Q: The target is an HTH La-type RNA-binding domain-containing protein from Brassica, possibly just one domain of it: MTVSDFSDIPHLRRLALVSDLSSRIVSQIEYYFSDENLVSDDYLKSLMDNQGWVDVFFIAEFRRIKALTDDIDLILRSMGSSTTVEVQVLRLRKRHGWERWILP

The starting binder is a nanobody, numbered sequentially along its chain: QVKLQESGGGLVQPGESLTLSCAVSVRDFSDLIFGWYRQAPGKQREMVASIGRRGRTYYLDSVKGRFTVSRDNTKNTVKLQMNSLKPEDTAIYYCNALDYDGGQNEYYWGQGTQVTVSS

Computed backbone of the complex, before any changes:
């Protein structure tokens, strides 16, 4: 395959667009689970189970996530790269310090 | 402005059912998240059920299988079907609306409706 410009190869351009979308998904979800957000975000905290897990289907209904994608599998695959949010099956959790945020 | 008005509360016997209704006056009903909260005397208000923009529902563990939340985007109403009621369900029930986008949540509340389940 001859490549003179990475952006001129259609499937490579599509891969770059998906990578950028995945980056945006990760950044937005990391913000929701950040200490900065969680201190005031009672709604998200109310969706946590007693182990801090939130069903990805709730996250997918958030306006800023809805604007990026409707694809649950893309959300879950994208979050595999996060160092601050962890994935288990169909659930997301703050990776470290989730215990602080569990409502009584 | 968002205005919410609950109805359907009352006094019932254990095991009976009630349907709470919430009439919502707002410009963009379909873009809001709705919830039902309850508060018993001397207790903190707790979320009982929530329904998202696409209809994803959440339920408090103690009401799962007994309560069903729904929304009707054409009639601008939110309902809570409460079956198999127990004395522990006695509380004032509040409908609320939330235009959620992370951060500090701004809730719009109704006045509440009393549900009393005799012991």
């Amino acid at each position: 395959m001859t490549v003179s410009d990475f952006s001129d190869i259609p499937h490579l351009r599509r891969l770059a667009l998906v990578s950028d979308l995945s980056s945006r998904i990760v950044s937005q979800i990391e913000y929701y689970f950040s200490d900065e957000n969680l201190v005031s975000d009672d709604y998200l905290k109310s969706l946590m189970d007693n182990q801090g897990w939130v069903d990805v289907f709730f996250i997918a209904e958030f306006r800023r996530i809805k604007a990026l994608t409707d694809d649950i599998d893309l959300i879950l695959r994208s979050m595999g790269s996060s160092t601050t949010v962890e994935v288990q099956v169909l659930r997301l959790r703050k990776r470290h310090g989730w215990e602080r945020w569990i409502l009584p | 402005q968002v205005k919410l008005q609950e109805s359907g509360g009352g006094l019932v016997q254990p095991g009976e059912s009630l349907t709470l209704s919430c009439a919502v006056s707002v410009r963009d009903f379909s873009d809001l998240i709705f919830g039902w909260y309850r508060q018993a005397p001397g207790k903190q208000r707790e979320m009982v059920a929530s329904i998202g923009r696409r209809g994803r529902t959440y339920y408090l563990d103690s009401v799962k299988g007994r309560f069903t939340v729904s929304r009707d985007n054409t009639k601008n109403t939110v309902k809570l079907q409460m079956n198999s009621l127990k004395p522990e369900d006695t509380a004032i029930y509040y409908c609320n609306a939330l235009d959620y986008d992370g951060g500090q949540n701004e809730y719009y509340w109704g006045q509440g409706t009393q549900v009393t389940v005799s012991s």

A: Every structure and outcome here comes from computation, not from measurement.

Q: The first step changes binder Arg53 to Ser in CDR2. The arginine hydrogen-bonds to target Glu61 and lies against target Arg63. Does this improve or worsen predicted binding?

A: It improves it, and Ser53 is carried forward. The serine keeps a hydrogen bond to the backbone of target Glu61 and adds one to target Lys66. Removing a positive charge from beside Arg63 probably relieves repulsion.

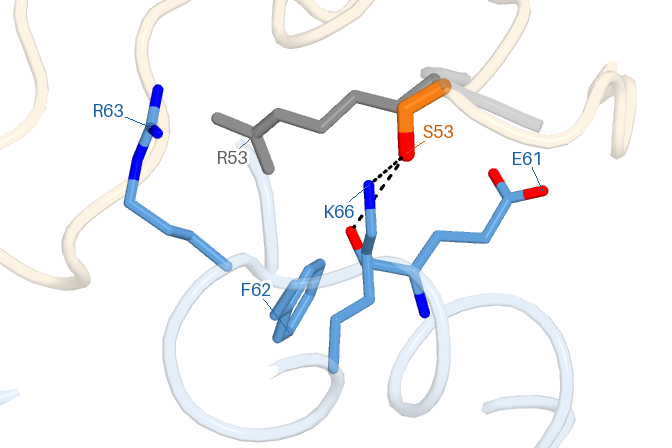
Binder Arg53 to Ser, with the old side chain gray, the new one orange, and target Glu61, Phe62, Arg63 and Lys66 blue. Each close-up shows one of several predicted models, with close polar atoms joined by dashes; only those that persist from model to model count as bonds in the text.

Q: Next come binder Ile33 to Trp in CDR1 and Asp101 to Ala in CDR3. Ile33 rests on target Tyr43 and Phe62, while Asp101 forms a salt bridge with target Arg64. Does this variant retain less predicted affinity than the best design so far?

A: Yes, far less, so it is dropped. Trp33 reaches additionally to target Phe58 and Glu61, and Ala101 loses the salt bridge. The bulky ring may crowd the interface, but the two effects cannot be separated.

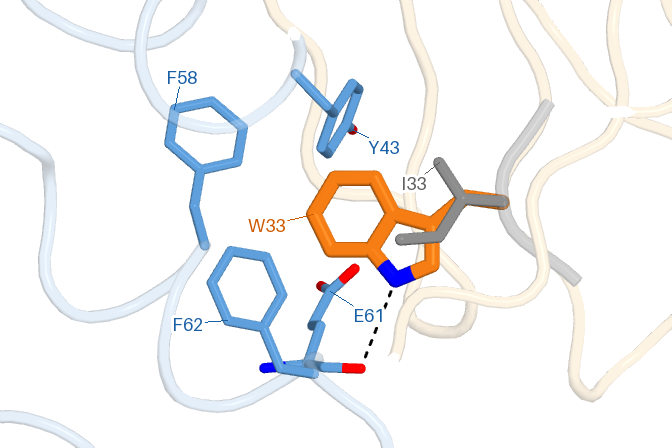
Binder Ile33 to Trp, with target Tyr43, Phe58, Glu61 and Phe62.

Q: Binder Ser50 in CDR2 hydrogen-bonds to target Tyr43. Weaker or stronger with Ser50 to Trp?

A: Weaker, by prediction, so Ser50 stays. The tryptophan keeps that bond and meets target Phe58 and Glu61, but binder Ile33 and Met47 lose contact with Tyr43. A large ring here seems to disturb its neighbours' fit.

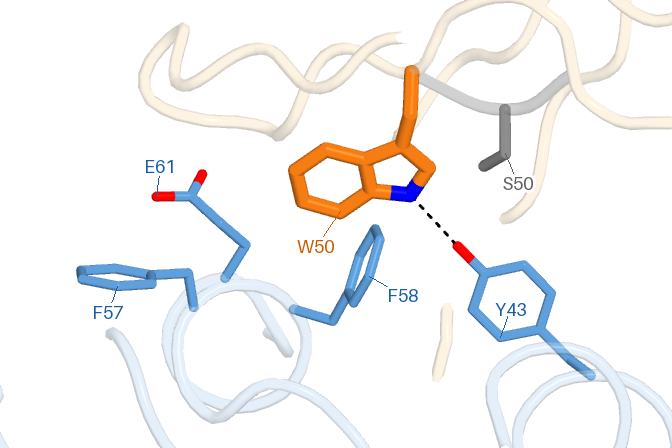
Binder Ser50 to Trp, with target Tyr43, Phe57, Phe58 and Glu61.

Q: What do binder Gly55 to Arg and Asp101 to Asn do to predicted binding? Gly55, in CDR2, makes a backbone hydrogen bond to target Glu61, and Asp101 pairs with target Arg64.

A: They look neutral, and neither is kept. Arg55 makes the same backbone bond, which needs no particular side chain. Asn101 hydrogen-bonds to Arg64, suggesting that a negative charge there is dispensable.

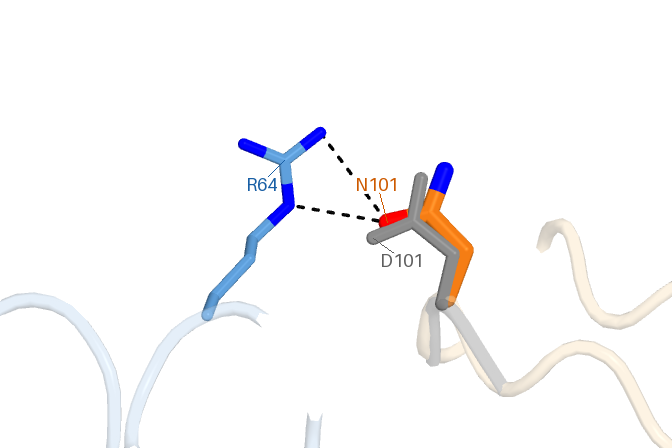
Binder Asp101 to Asn, with target Arg64.

Q: Now take binder Ile33 to Ala, Ser53 to Thr and Asp99 to Asn. Ile33 touches target Tyr43 and Phe62, Ser53 bonds to target Glu61 and Lys66, and Asp99 in CDR3 forms a salt bridge with target Arg63. Is less affinity expected?

A: Yes, and all are discarded. Ala33 makes no lasting contact, Thr53 keeps only the Glu61 bond, and Asn99 replaces the salt bridge with a hydrogen bond. Any of these losses could be responsible.

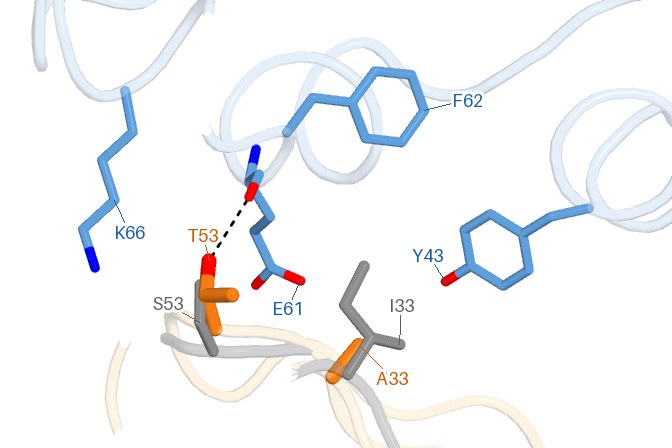
Binder Ser53 to Thr and Ile33 to Ala, with target Tyr43, Glu61, Phe62 and Lys66.

Q: Binder Arg56 in CDR2 pairs with target Asp55 and touches target Phe57, Phe58 and Glu61. Binder Tyr100 in CDR3 sits among target Tyr32, Asp41, Tyr43 and Phe62, hydrogen-bonding to Asp41. Weaker or stronger with Arg56 to Tyr and Tyr100 to His?

A: Neither, in the prediction, so the best design so far stands. Tyr56 hydrogen-bonds to Asp55 and still covers both target phenylalanines. His100 loses Tyr43 but keeps the other contacts. Each ring plausibly does much of its predecessor's job.

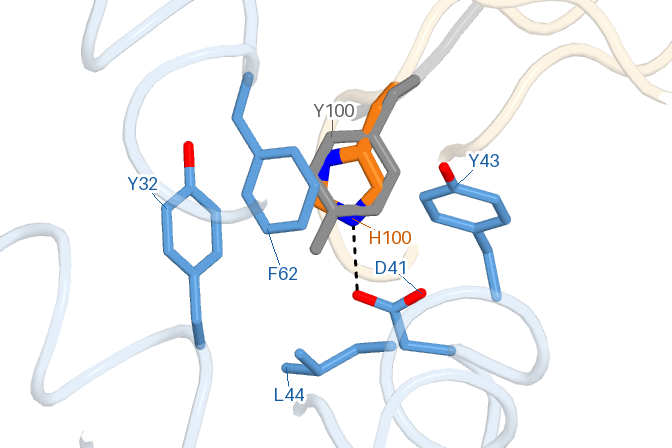
Binder Tyr100 to His, with target Tyr32, Asp41, Tyr43, Leu44 and Phe62.

Q: Binder Tyr58 in CDR2 lies against target Leu47 and Phe58 and hydrogen-bonds to the backbone of target Ser46. Does Tyr58 to Thr help or hurt modelled binding?

A: It makes little difference and is not adopted. Threonine only grazes target Phe58, so the ring's contacts appear expendable. A new salt bridge from binder Asp31 to target Lys66 may offer some compensation.

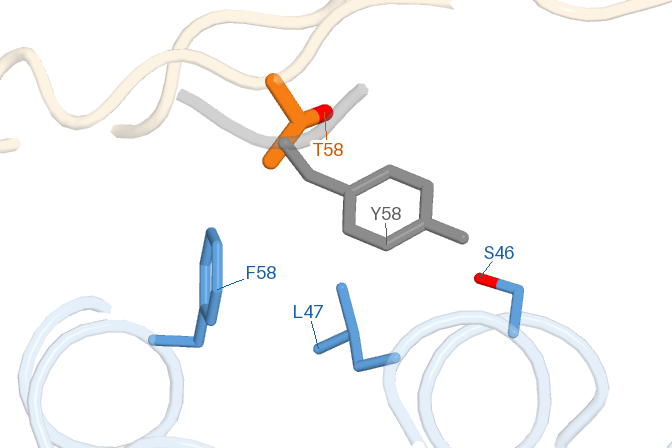
Binder Tyr58 to Thr, with target Ser46, Leu47 and Phe58.

Q: In CDR3, binder Gly102 brushes target Tyr32, Asn37 and Asp41, and binder Asn105 hydrogen-bonds to that Asp41. Does a variant with Gly102 to Asn and Asn105 to Thr retain less predicted affinity?

A: Yes, it retains less and is set aside. Asn102 bonds to target Gln28 and touches target Tyr31 and Arg64, but Thr105 loses the Asp41 bond. That loss, or reduced loop flexibility without glycine, may outweigh the gains.

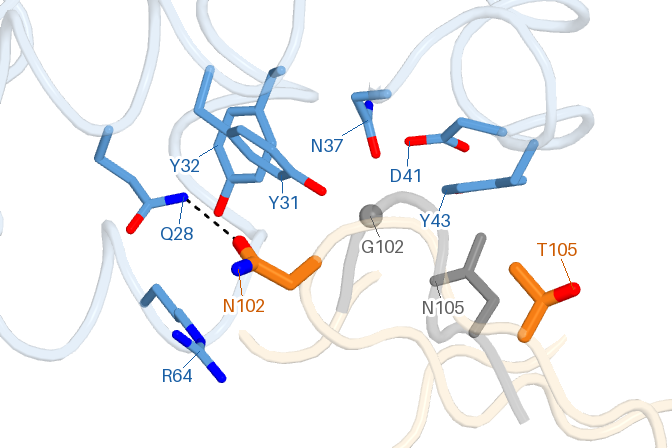
Binder Gly102 to Asn and Asn105 to Thr, with target Gln28, Tyr31, Asn37, Asp41, Tyr43 and Arg64.

Q: Back to binder Tyr58, which meets target Ser46, Leu47 and Phe58. Weaker or stronger with Tyr58 to Met?

A: Neither is predicted, and the tyrosine remains. Methionine keeps only the contact with target Phe58. Together with the threonine result, this suggests a tolerant position.

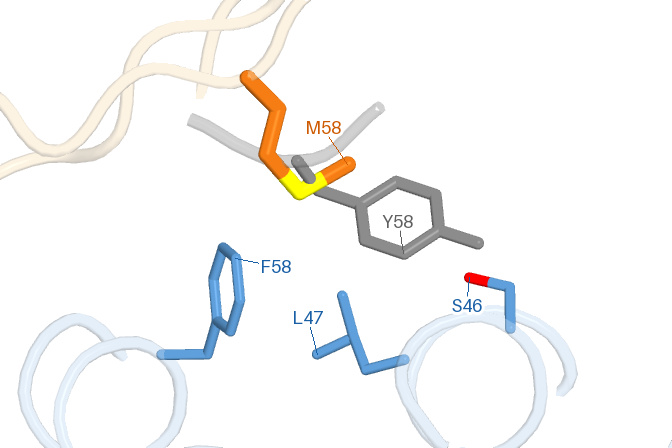
Binder Tyr58 to Met, with target Ser46, Leu47 and Phe58.

Q: Can you tell me how binder Thr57 to Ala and Asp101 to Leu affect binding? Thr57, in CDR2, scarcely reaches target Phe58, and Asp101 has its salt bridge to target Arg64.

A: They are predicted to improve it, and both are carried forward. Ala57 remains peripheral, and Leu101 only skims target Tyr31, Arg63 and Arg64. Binder Asp31 now rests against Arg63 and pairs with target Lys66, although salt bridges to target Arg64 and Asp55 disappear. These contacts do not clearly explain the gain or show which change supplies it.

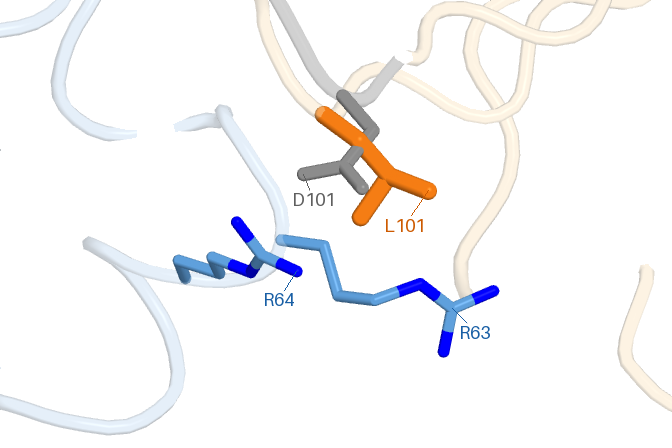
Binder Asp101 to Leu, with target Arg63 and Arg64.

Q: The next step combines binder Ser30 to Ile, Arg56 to Tyr and Tyr58 to Phe. Ser30, in CDR1, is in faint contact with target Lys66. Arg56 touches target Phe57, Phe58 and Glu61, and Tyr58 touches target Leu47 and Phe58. Does the variant retain less predicted affinity?

A: No, it holds more and becomes the best design so far. Ile30 makes a backbone hydrogen bond to Lys66, and binder Ser53 regains its bond to that lysine. Tyr56 rests on Phe57 and keeps the backbone bond to Glu61, while binder Phe58 preserves the tyrosine's contacts. A better fit around Lys66 may help, but no change earns the credit alone.

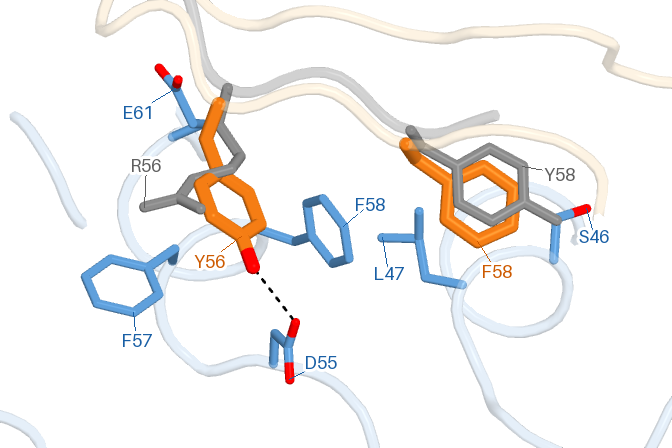
Binder Arg56 to Tyr and Tyr58 to Phe, with target Ser46, Leu47, Asp55, Phe57, Phe58 and Glu61.

Q: Binder Asp99 forms a salt bridge with target Arg63. Weaker or stronger with Asp99 to Gly?

A: Far weaker, by prediction, so Asp99 stays. The variant cannot be placed reliably on the target, leaving no new contacts to describe. The salt bridge is probably an anchor, though glycine could also loosen CDR3.

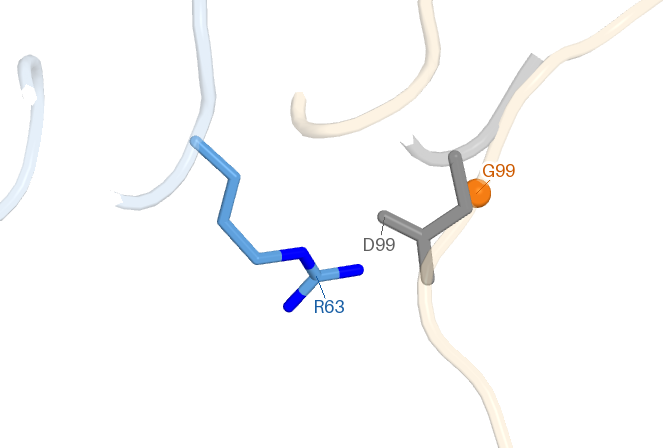
Binder Asp99 to Gly, laid onto the earlier design's pose, with target Arg63.

Q: Binder Gly55 bonds to target Glu61 through its backbone. Does Gly55 to Thr improve or worsen predicted binding?

A: Neither; it looks neutral, and glycine is retained. Thr55 loses the bond and only brushes Glu61. Neighbouring CDR2 residues still hold that glutamate, which may make this bond redundant.

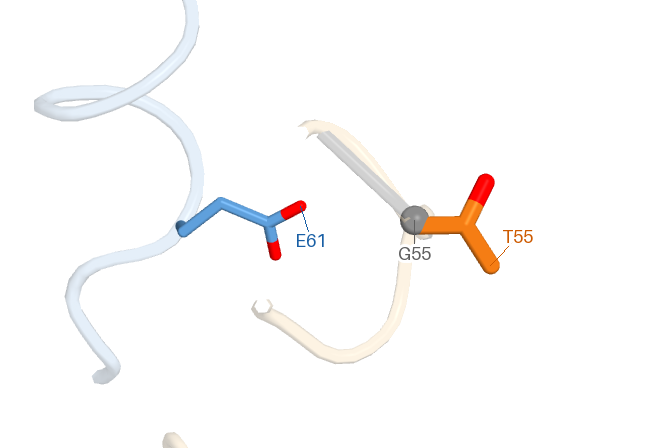
Binder Gly55 to Thr, with target Glu61.

Q: Consider binder Tyr100 to Thr with Leu101 to Ile. Tyr100 contacts target Tyr32, Asp41, Tyr43 and Phe62, while Leu101 lightly touches target Tyr31 and Arg64. Is less affinity expected?

A: Yes, much less, and both are dropped. Thr100 gives up all those contacts for a hydrogen bond to the backbone of target Arg63, and Ile101 stays marginal. Losing the ring is the likelier cause, though this step does not isolate it.

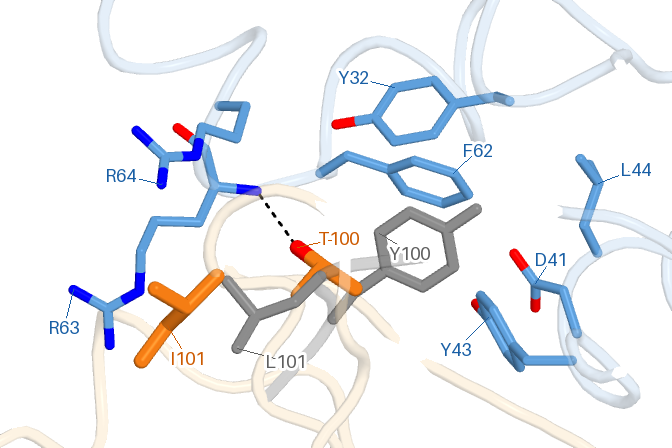
Binder Tyr100 to Thr and Leu101 to Ile, with target Tyr32, Asp41, Tyr43, Phe62, Arg63 and Arg64.

Q: Binder Ala57 hardly reaches target Phe58. Weaker or stronger with Ala57 to Thr, restoring the starting residue?

A: Weaker in the model, so Ala57 stays. Threonine is just as peripheral, yet binder Ile30 loses its bond to target Lys66. Local contacts do not explain this, and an effect on loop shape is possible. It does suggest that alanine contributed to the earlier gain.

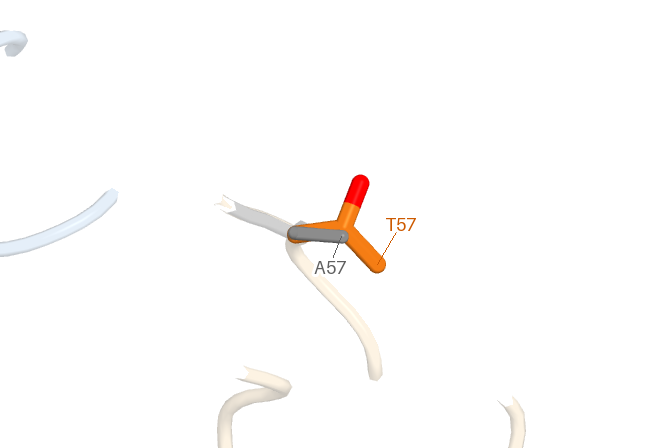
Binder Ala57 to Thr, with no target residue close enough to be drawn.

Q: What does binder Tyr100 to His do to predicted binding on its own? The tyrosine still sits among target Tyr32, Asp41, Tyr43 and Phe62.

A: It looks neutral and is not taken up. Histidine loses Tyr43 but keeps the rest, including the Asp41 hydrogen bond, and binder Gly103 gains a backbone bond to target Tyr31. A smaller ring that can hydrogen-bond seems sufficient.

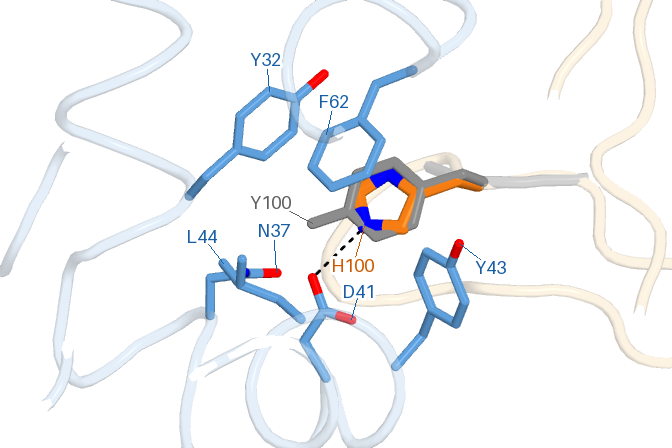
Binder Tyr100 to His, with target Tyr32, Asn37, Asp41, Tyr43, Leu44 and Phe62.

Q: Binder Phe58 lies against target Leu47 and Phe58. Does the Phe58 to Tyr variant retain less predicted affinity?

A: No, about the same, and the phenylalanine stays. Tyrosine makes the same contacts, so the hydroxyl seems unimportant. The earlier gain that included this position more likely came from Ile30, Tyr56 or both.

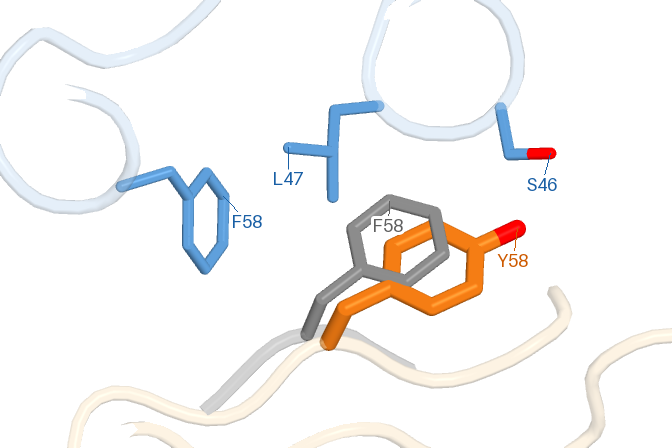
Binder Phe58 to Tyr, with target Ser46, Leu47 and Phe58.

Q: Binder Ser50 touches and hydrogen-bonds to target Tyr43, and binder Tyr100 contacts target Tyr32, Asp41, Tyr43 and Phe62. Weaker or stronger with Ser50 to Met and Tyr100 to Arg?

A: The prediction is far weaker, and neither is kept. Met50 touches Tyr43 without the hydrogen bond. Arg100 gains a salt bridge to Asp41 and keeps Tyr43 and Phe62, but loses Tyr32. Extra bulk at 50, the missing ring at 100, or both could be responsible.

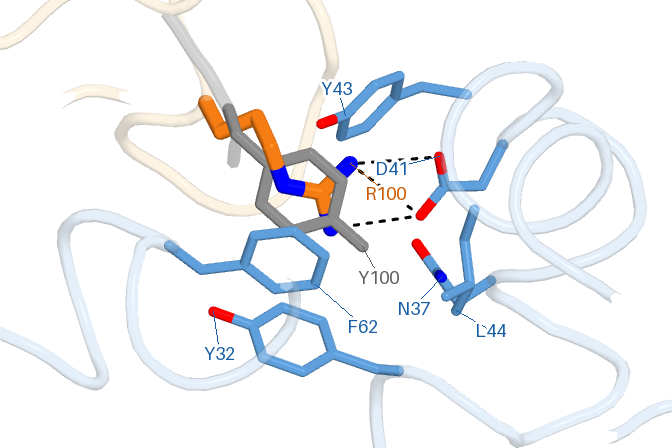
Binder Tyr100 to Arg, with target Tyr32, Asn37, Asp41, Tyr43, Leu44 and Phe62.

Q: Which design is best overall?

A: The one carrying Ser30 to Ile, Arg53 to Ser, Arg56 to Tyr, Thr57 to Ala, Tyr58 to Phe and Asp101 to Leu. It is predicted to bind far better than the start, with a confidently modelled interface. Its sequence is: QVKLQESGGGLVQPGESLTLSCAVSVRDFIDLIFGWYRQAPGKQREMVASIGSRGYAFYLDSVKGRFTVSRDNTKNTVKLQMNSLKPEDTAIYYCNALDYLGGQNEYYWGQGTQVTVSS

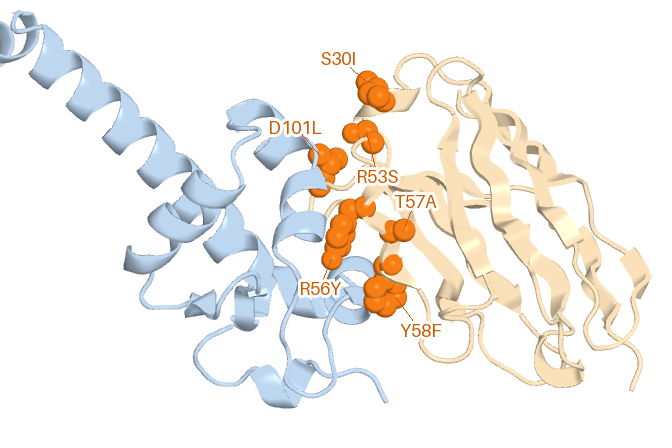
The whole final complex, with the target pale blue, the binder pale orange and the side chains that differ from the start as orange spheres.

Q: What does this target want from a binder?

A: The predictions favor an acidic side chain at binder position 99, joining binder Asp31 against target Arg63. They favor a hydrogen-bonding ring, tyrosine or histidine, at binder 100, beside target Tyr32, Asp41 and Phe62. Target Tyr43 suits a moderate hydrophobic residue at binder 33 and a small polar one at 50.

Near target Glu61 and Lys66, serine is preferred to arginine at binder 53, while binder Arg54 reaches target Asp70. Alanine is favored at binder 57. Binder Ile30, Tyr56 and Leu101 belong to the best design, but their separate contributions are unresolved. Binder positions 55 and 58 appear tolerant, and 101 needs no charge.

The predictions argue against removing binder Asp99, enlarging Ser50 or placing a positive charge at 53 beside target Arg63. On evidence from combined changes only, they also discourage tryptophan or alanine at binder 33, threonine or arginine at 100, and replacing Gly102 and Asn105 together.